# Side-chain replacements in a nanobody against an Erysipelothrix acetyltransferase

The target is a GNAT family acetyltransferase from Erysipelothrix.

Target sequence: MITIQTTTIEQVLPIRHKAMYPDGPITLAQTEDDLHATHYGLFIDQQCLSVITAVDHDDTIQLRKFATLPSLQNQGYGSMLLSHVLSLYNGRIILNARTSKISYYKRFGFRQTNQTFTRNDIDYCIMEVLR

Starting nanobody, numbered sequentially along the chain: EVQLQASGGGFVQPGGSLRLSCAASGSTFSNFAMGWFRQAPGKEREFVSAINPVRGGRSYYADSVKGRFTISRDNSKNTVYLQMNSLRAEDTATYYCAPSYYVNGRWTAQYWGQGTQVTVSS

The predicted pose of the binder on its target:
């Protein structure tokens, strides 16, 4: 049985770690916003498989740390989670997309902005959707 | 796992009002989006309304009920409500509540409690 719900940082961190920072310490998966952010997870039979974090910046929601367990990627779980979380908010929603993922986020209604940056030799574009 | 009990149905004349309640028991009700669905005899179950789990978050309504129905929740009582005003004969159905998800362009649910019957008759 698939469920999508808010969850705790303790559930989120292992998923972020395995998917995004597998060769480093789990502390790399933490952010300053985690204490005050809302965390979401997709679960199958109480096991968390995919996570995303929403940070409230007053007039804008920033989605961060969108991660799916590596063994379960490309099976639509991340897309199910993202679709549901987008449905929960009004107004402007933003995220920092790798340039390789711009087409993916466009399928959910995101559009590129003119704001870009490079971090650790990876190029990012800020993308937004109005809900 | 959430156990669901819908109540508050009944008979009402067109233009009348009813308030449905859905009490949830079990684990963390406040973590789920909650929805109302309905099924008329001989028809498929359809989405009515949904409310997200976060305070100040968005509520959703099927076009057929917008402006007439209002969804709300009280997380301290693990209860979701549906206030139904200006009822019409076409609102006659069994109403179900469930933890709900927006996927593939629609609201859906994977398990259901018992429903409550709403009958609108002139």
């Amino acid at each position: 049985m698939i469920t999508i719900q808010t969850t705790t940082i303790e559930q989120v961190l292992p998923i972020r770690h395995k998917a995004m920072y597998p060769d480093g310490p789990i502390t790399l998966a933490q952010t300053e916003d985690d204490l005050h952010a809302t965390h979401y997870g997709l679960f199958i039979d109480q096991q968390c498989l995919s996570v995303i974090t929403a940070v409230d910046h007053d007039d804008t929601i920033q989605l961060r740390k969108f991660a799916t367990l590596p063994s379960l990627q490309n099976q639509g779980y991340g897309s199910m989670l993202l679709s549901h979380v987008l449905s929960l908010y009004n107004g402007r929603i933003i995220l920092n997309a790798r340039t390789s993922k711009i087409s993916y986020y466009k399928r959910f209604g995101f559009r590129q902005t003119n704001q870009t940056f490079t971090r650790n030799d990876i190029d990012y574009c800020i993308m937004e959707v109005l809900r | 796992e959430v156990q669901l009990q819908a109540s508050g149905g009944g008979f009402v004349q067109p233009g009348g009002s009813l308030r449905l309640s859905c009490a949830a028991s079990g684990s963390t009700f406040s973590n789920f989006a909650m929805g109302w669905f309905r099924q008329a005899p001989g028809k498929e179950r359809e989405f009515v309304s949904a409310i997200n789990p976060v305070r100040g978050g968005r509520s959703y309504y099927a076009d057929s009920v917008k402006g007439r129905f209002t969804i709300s929740r009280d997380n301290s009582k693990n209860t979701v409500y549906l206030q139904m005003n200006s009822l019409r004969a076409e609102d006659t159905a069994t109403y179900y509540c469930a933890p709900s998800y927006y996927v593939n362009g629609r609201w859906t649910a994977q398990y259901w409690g018992q429903g409550t019957q709403v009958t609108v008759s002139s």

All structures and binding effects described here are computed, and none has been measured.

## 1. p.Asn31Tyr

If p.Asn31Tyr is introduced into CDR1, the predicted verdict for binding is impairment. Neither the starting nanobody nor this mutant can be placed reliably on the target, so no contact explains the difference. The starting design remains the running best.

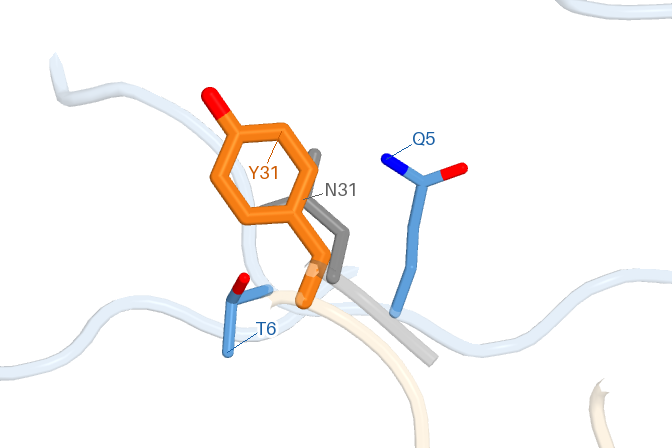
The p.Asn31Tyr replacement near target Gln5 and Thr6, with the old side chain gray, the new one orange and target residues blue. Here and below, any dashes link polar atoms that lie close in one sampled model; only those that persist from model to model count as bonds in the text.

## 2. p.Val103Ala

Binding is modelled for p.Val103Ala in CDR3, and the replacement helps greatly. Where the valine design has no dependable binding mode, the mutant settles with its Ala103 against Met80 of a target helix. A methyl group may fit where branched valine crowds the helix. The mutant becomes the running best.

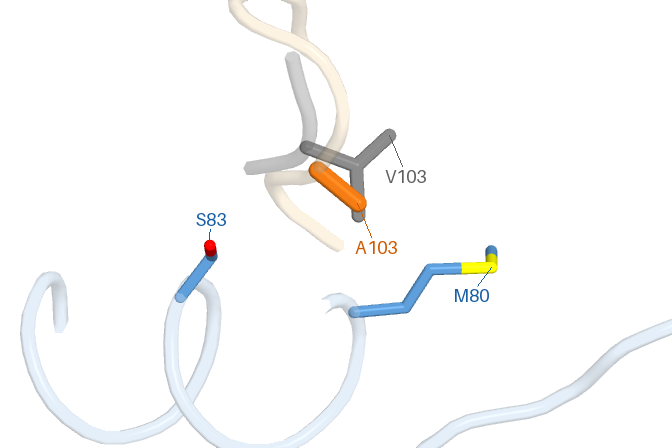
The p.Val103Ala replacement with target Met80 and Ser83.

## 3. p.Val54Leu

On the predictions, p.Val54Leu in CDR2 is a large loss for binding. Valine only grazes target Tyr40, Leu88 and Tyr89, while leucine makes no consistent contact and the nanobody sits differently. The longer side chain may not fit the original arrangement, although such faint contacts explain little. Val54 stays.

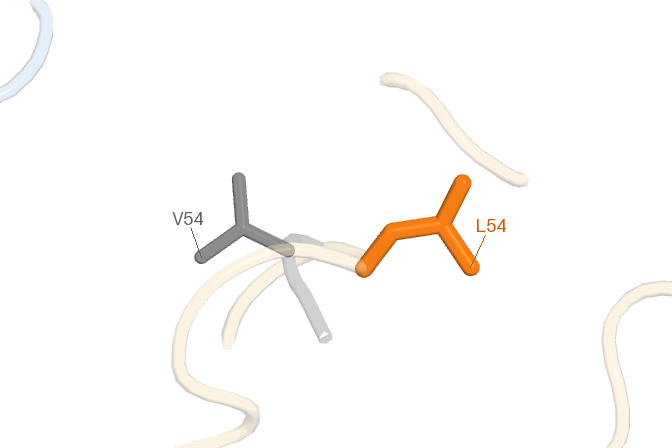
The p.Val54Leu replacement, with the old binder laid onto the new pose and no target residue near enough to draw.

## 4. p.Tyr101Leu

Predicted engagement of the target by the CDR3 mutant p.Tyr101Leu wanes sharply. Tyrosine bridges Ile2 and Ile4 on a target strand and Met80 and His84 on the helix, whereas leucine reaches only Ile4 and His84. Binder Ala103 also leaves target Met80, and binder Gln110 loses its hydrogen bond to the target's Ile4 backbone. Leucine appears too small to span this largely hydrophobic patch, and Tyr101 is kept.

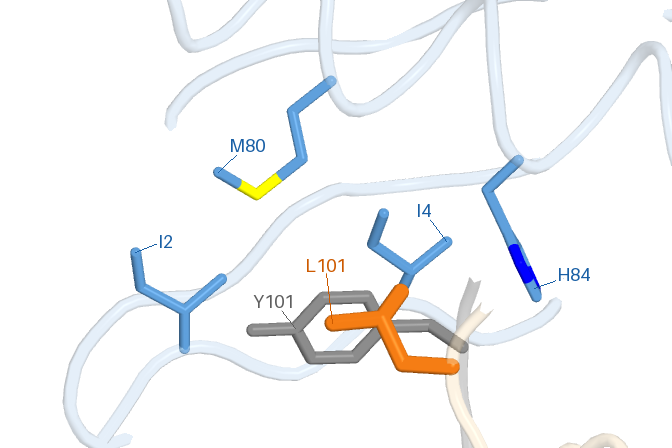
The p.Tyr101Leu replacement with target Ile2, Ile4, Met80 and His84.

## 5. p.Tyr102Asp

With p.Tyr102Asp in CDR3, the modelled complex seems far more loosely bound. Like tyrosine, aspartate rests against target Ser87 and hydrogen-bonds through its backbone to target His84, but the backbone-to-backbone bond with His84 disappears. Binder Ala103 loses target Met80, and a new bond from the binder's Asn104 backbone to target Ser83 does not compensate. These changes suggest a shifted loop, and the replacement is dropped.

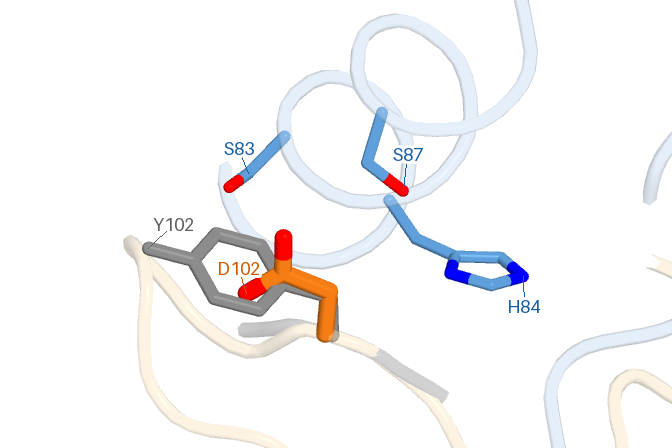
The p.Tyr102Asp replacement with target Ser83, His84 and Ser87.

## 6. p.Tyr102Leu

For the p.Tyr102Leu mutant, the interface is predicted to bind much worse. Leucine keeps the same contacts with target His84 and Ser87 as aspartate, and likewise loses the backbone-to-backbone bond and the contact between binder Ala103 and target Met80. Because a charged and a hydrophobic residue fare alike, the likelier cause is removal of the tyrosine, which may hold CDR3 in shape. The running best is unchanged.

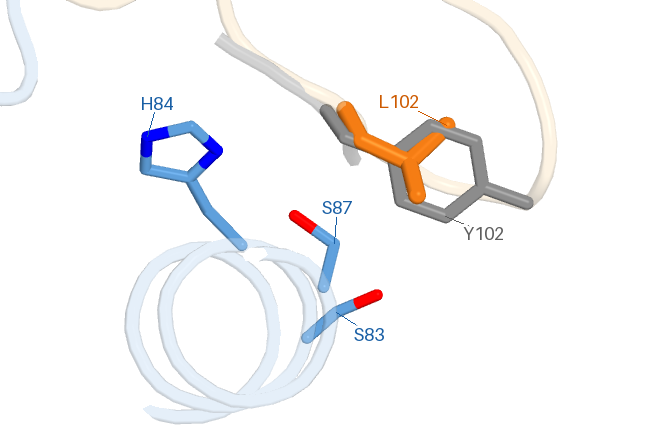
The p.Tyr102Leu replacement with target Ser83, His84 and Ser87.

## 7. p.Gln110Ser

If p.Gln110Ser is introduced into CDR3, the computed verdict for binding is improvement. Both residues lie against target Thr3, but glutamine hydrogen-bonds to the backbone of target Ile4 and serine to that of Ile2. Binder Phe32 also gains contact with Thr3. The shorter polar side chain may let the nanobody approach the strand more closely. This replacement joins p.Val103Ala in the running best.

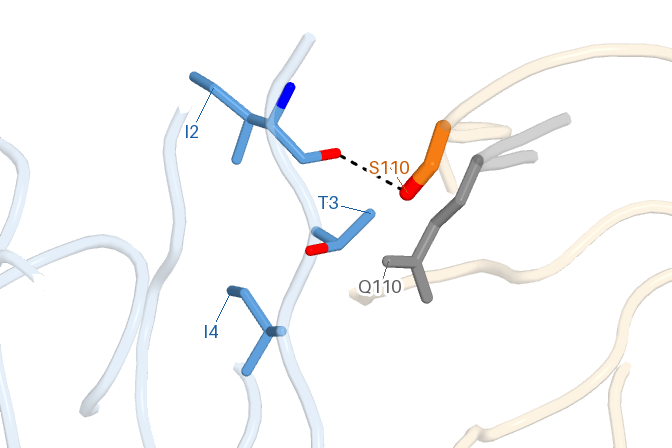
The p.Gln110Ser replacement with target Ile2, Thr3 and Ile4.

## 8. p.Asn52Leu

Binding is modelled for p.Asn52Leu in CDR2, and the replacement hurts badly. Asparagine hydrogen-bonds to the backbone of target Ser87 and rests on Leu88, whereas the mutant finds no reliable placement. Leucine is of similar size but has no polar group, which suggests that the exposed backbone at this end of the helix needs a hydrogen-bonding partner. Leucine is not adopted.

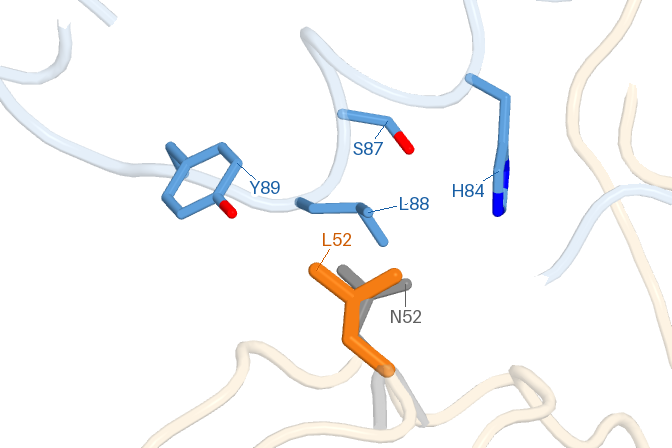
The p.Asn52Leu mutant laid onto the earlier pose, with target His84, Ser87, Leu88 and Tyr89.

## 9. p.Asn31Thr

On the predictions, p.Asn31Thr is a large loss for binding. In the running best, Asn31 lies against target Thr6 and hydrogen-bonds to it through both backbone and side chain. Threonine instead meets target Gln75 and bonds to its backbone. Polarity alone therefore seems insufficient, and the reach and shape of the amide probably matter. Asn31 stays.

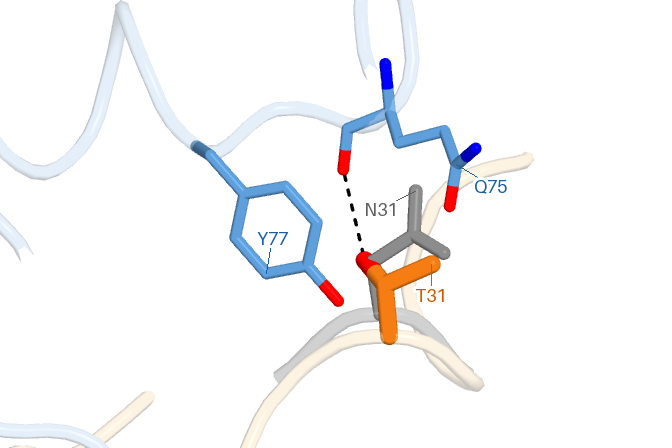
The p.Asn31Thr replacement, with the old binder laid onto the new pose, beside target Gln75 and Tyr77.

## 10. p.Tyr101Gly

Predicted engagement of the target by the p.Tyr101Gly mutant falls away steeply. Glycine removes the whole side chain that covers target Ile2, Ile4, Met80 and His84, and no convincing binding mode remains. Together with the leucine mutant, this points to the aromatic ring as a central anchor. The running best keeps its tyrosine.

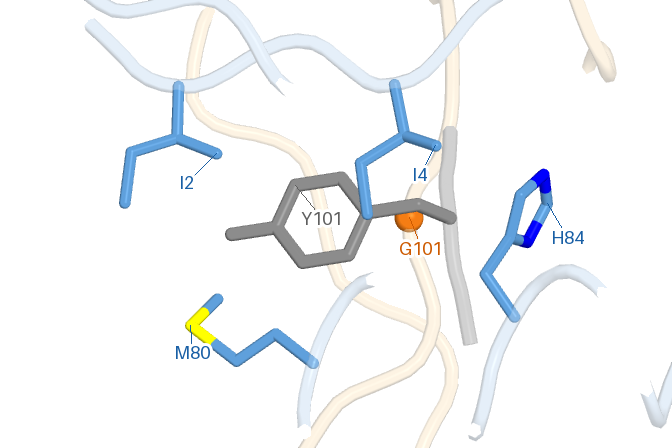
The p.Tyr101Gly mutant laid onto the earlier pose, with target Ile2, Ile4, Met80 and His84.

## 11. p.Ala33Arg

With p.Ala33Arg in CDR1, the modelled complex seems far more loosely bound. Alanine just brushes target His84, and the arginine mutant cannot be positioned with any certainty. There is probably no room for a long, charged side chain so near the helix, although size and charge cannot be separated here. Ala33 is retained.

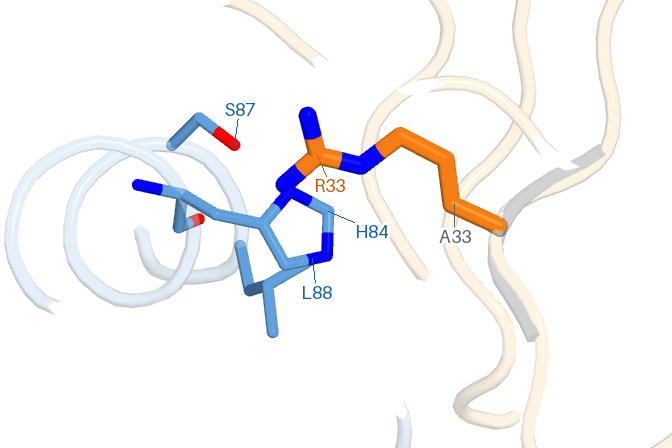
The p.Ala33Arg mutant laid onto the earlier pose, with target His84, Ser87 and Leu88.

## 12. p.Tyr102Leu with Ser110 present

For p.Tyr102Leu, now made in the design carrying Ser110, the interface is predicted to bind much worse. Leucine keeps a bond from its backbone to target His84, but loses the backbone-to-backbone bond and, this time, the contact with target Ser87. The gain at binder position 110 does not appear to make tyrosine dispensable, and the running best stands.

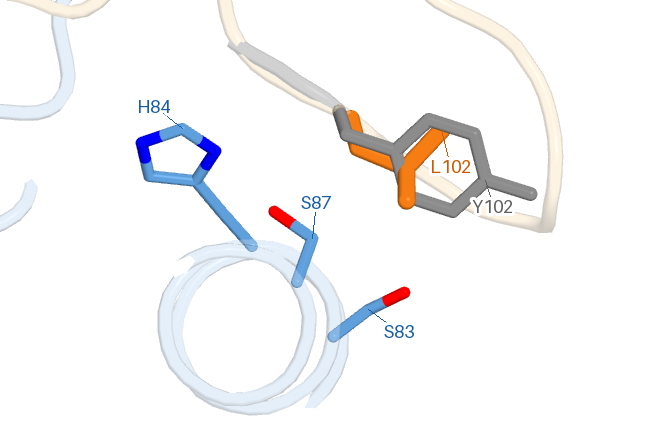
The p.Tyr102Leu replacement with target Ser83, His84 and Ser87.

## 13. p.Asn52Ser

If p.Asn52Ser is introduced, the predicted verdict for binding is a large improvement. Serine keeps the contact with target Leu88 and moves the hydrogen bond from the backbone of target Ser87 to that of Leu88. The rest of CDR2 also engages: Pro53 settles on target Leu88, Val54 on target Tyr89, and the Gly56 backbone bonds to target Asn90. Serine retains the polarity that leucine lacks, and its smaller size probably draws the loop inward. The mutant becomes the running best.

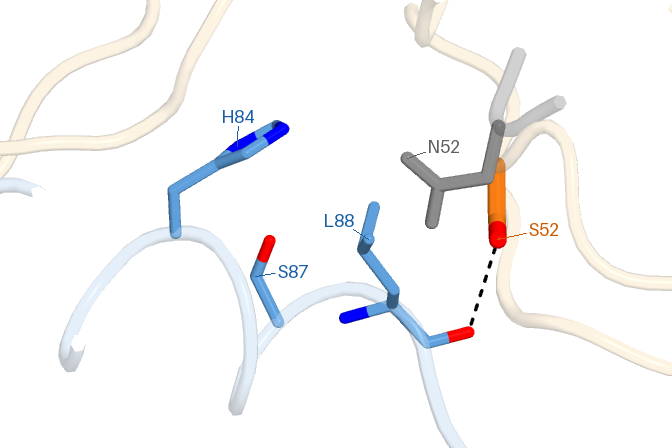
The p.Asn52Ser replacement with target His84, Ser87 and Leu88.

## 14. p.Arg58Gly

Binding is modelled for p.Arg58Gly in CDR2, and the replacement hurts. Arginine forms a backbone-to-backbone bond with target Leu88 and lies along Tyr89 and Asn90, though close to the like charge of target Arg131. Glycine only skims Leu88 and Asn90, and framework Tyr60 of the binder no longer rests on target Ser87. The lost contacts seem to outweigh any relief from repulsion, so Arg58 stays.

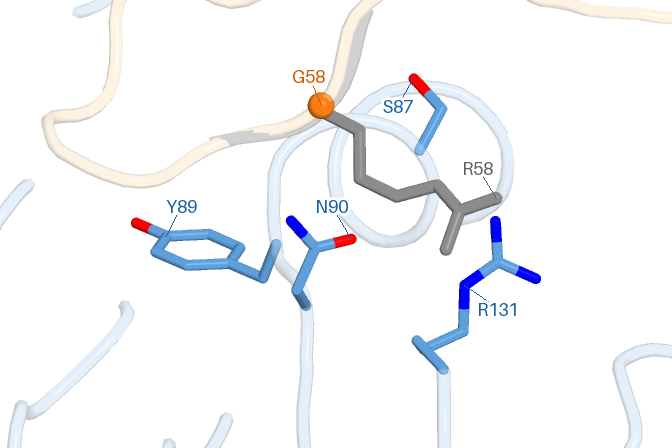
The p.Arg58Gly replacement with target Ser87, Tyr89, Asn90 and Arg131.

## 15. p.Tyr102Leu with Ser52 and Ser110 present

On the predictions, p.Tyr102Leu in the design carrying both serines is a loss for binding. Again the backbone-to-backbone bond with target His84 and the contact with Ser87 disappear, and binder Tyr101 also loses target Met80. The penalty is milder than before, perhaps because CDR2 now supplies more support. Tyr102 is kept.

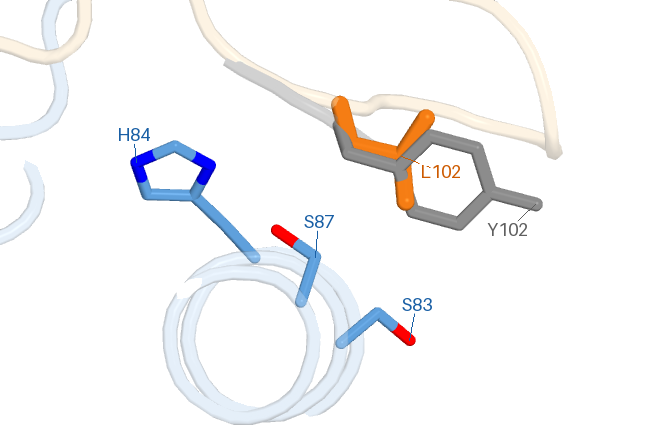
The p.Tyr102Leu replacement with target Ser83, His84 and Ser87.

## 16. p.Asn31Trp

Predicted engagement of the target by the p.Asn31Trp mutant wanes sharply. Asparagine is hydrogen-bonded to target Thr6, whereas the tryptophan mutant has no trustworthy placement. Since tyrosine and threonine also fare worse, the inference is that this site prefers the compact amide. The replacement is not carried forward.

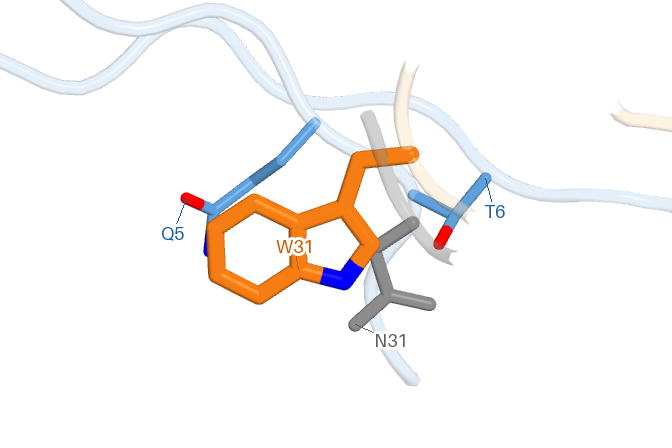
The p.Asn31Trp mutant laid onto the earlier pose, with target Gln5 and Thr6.

## What the target wants from a binder

The best design overall carries p.Asn52Ser, p.Val103Ala and p.Gln110Ser. It is predicted to bind far better than the starting nanobody, and its modelled interface is well defined.

Final sequence: EVQLQASGGGFVQPGGSLRLSCAASGSTFSNFAMGWFRQAPGKEREFVSAISPVRGGRSYYADSVKGRFTISRDNSKNTVYLQMNSLRAEDTATYYCAPSYYANGRWTASYWGQGTQVTVSS

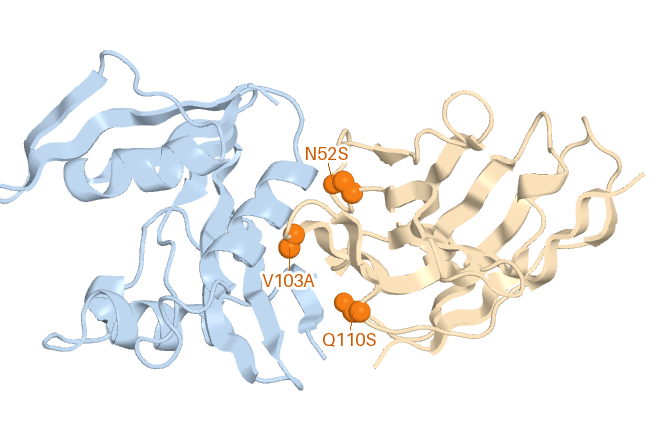
The final complex, with the target pale blue, the binder pale orange and the side chains that differ from the start as orange spheres.

At the center of the interface, the predictions favor binder Tyr101 spanning target Ile2, Ile4, Met80 and His84, with Tyr102 alongside at target His84 and Ser87. They also favor a small alanine at binder position 103, against target Met80. Binder Trp107 touches His84 too, but its contribution is untested.

Along the target's N-terminal strand, they favor compact polar residues: binder Asn31 bonding to Thr6, and binder Ser110 to the Ile2 backbone. At the end of the helix, they favor binder Ser52 bonding to the Leu88 backbone, with Val54 and Arg58 covering the loop at target Tyr89 and Asn90. Binder Tyr60 adds hydrogen bonds to target Ser87 and Arg131.

In the binder, the predictions disfavor smaller, nonaromatic residues at 101 and 102, aromatics or threonine at 31, arginine at 33, leucine at 52 or 54, and glycine at 58. Every gain comes from shortening a side chain while keeping its polar or nonpolar character, apparently letting the loops sit closer, but that benefit does not extend to Tyr101 and Tyr102.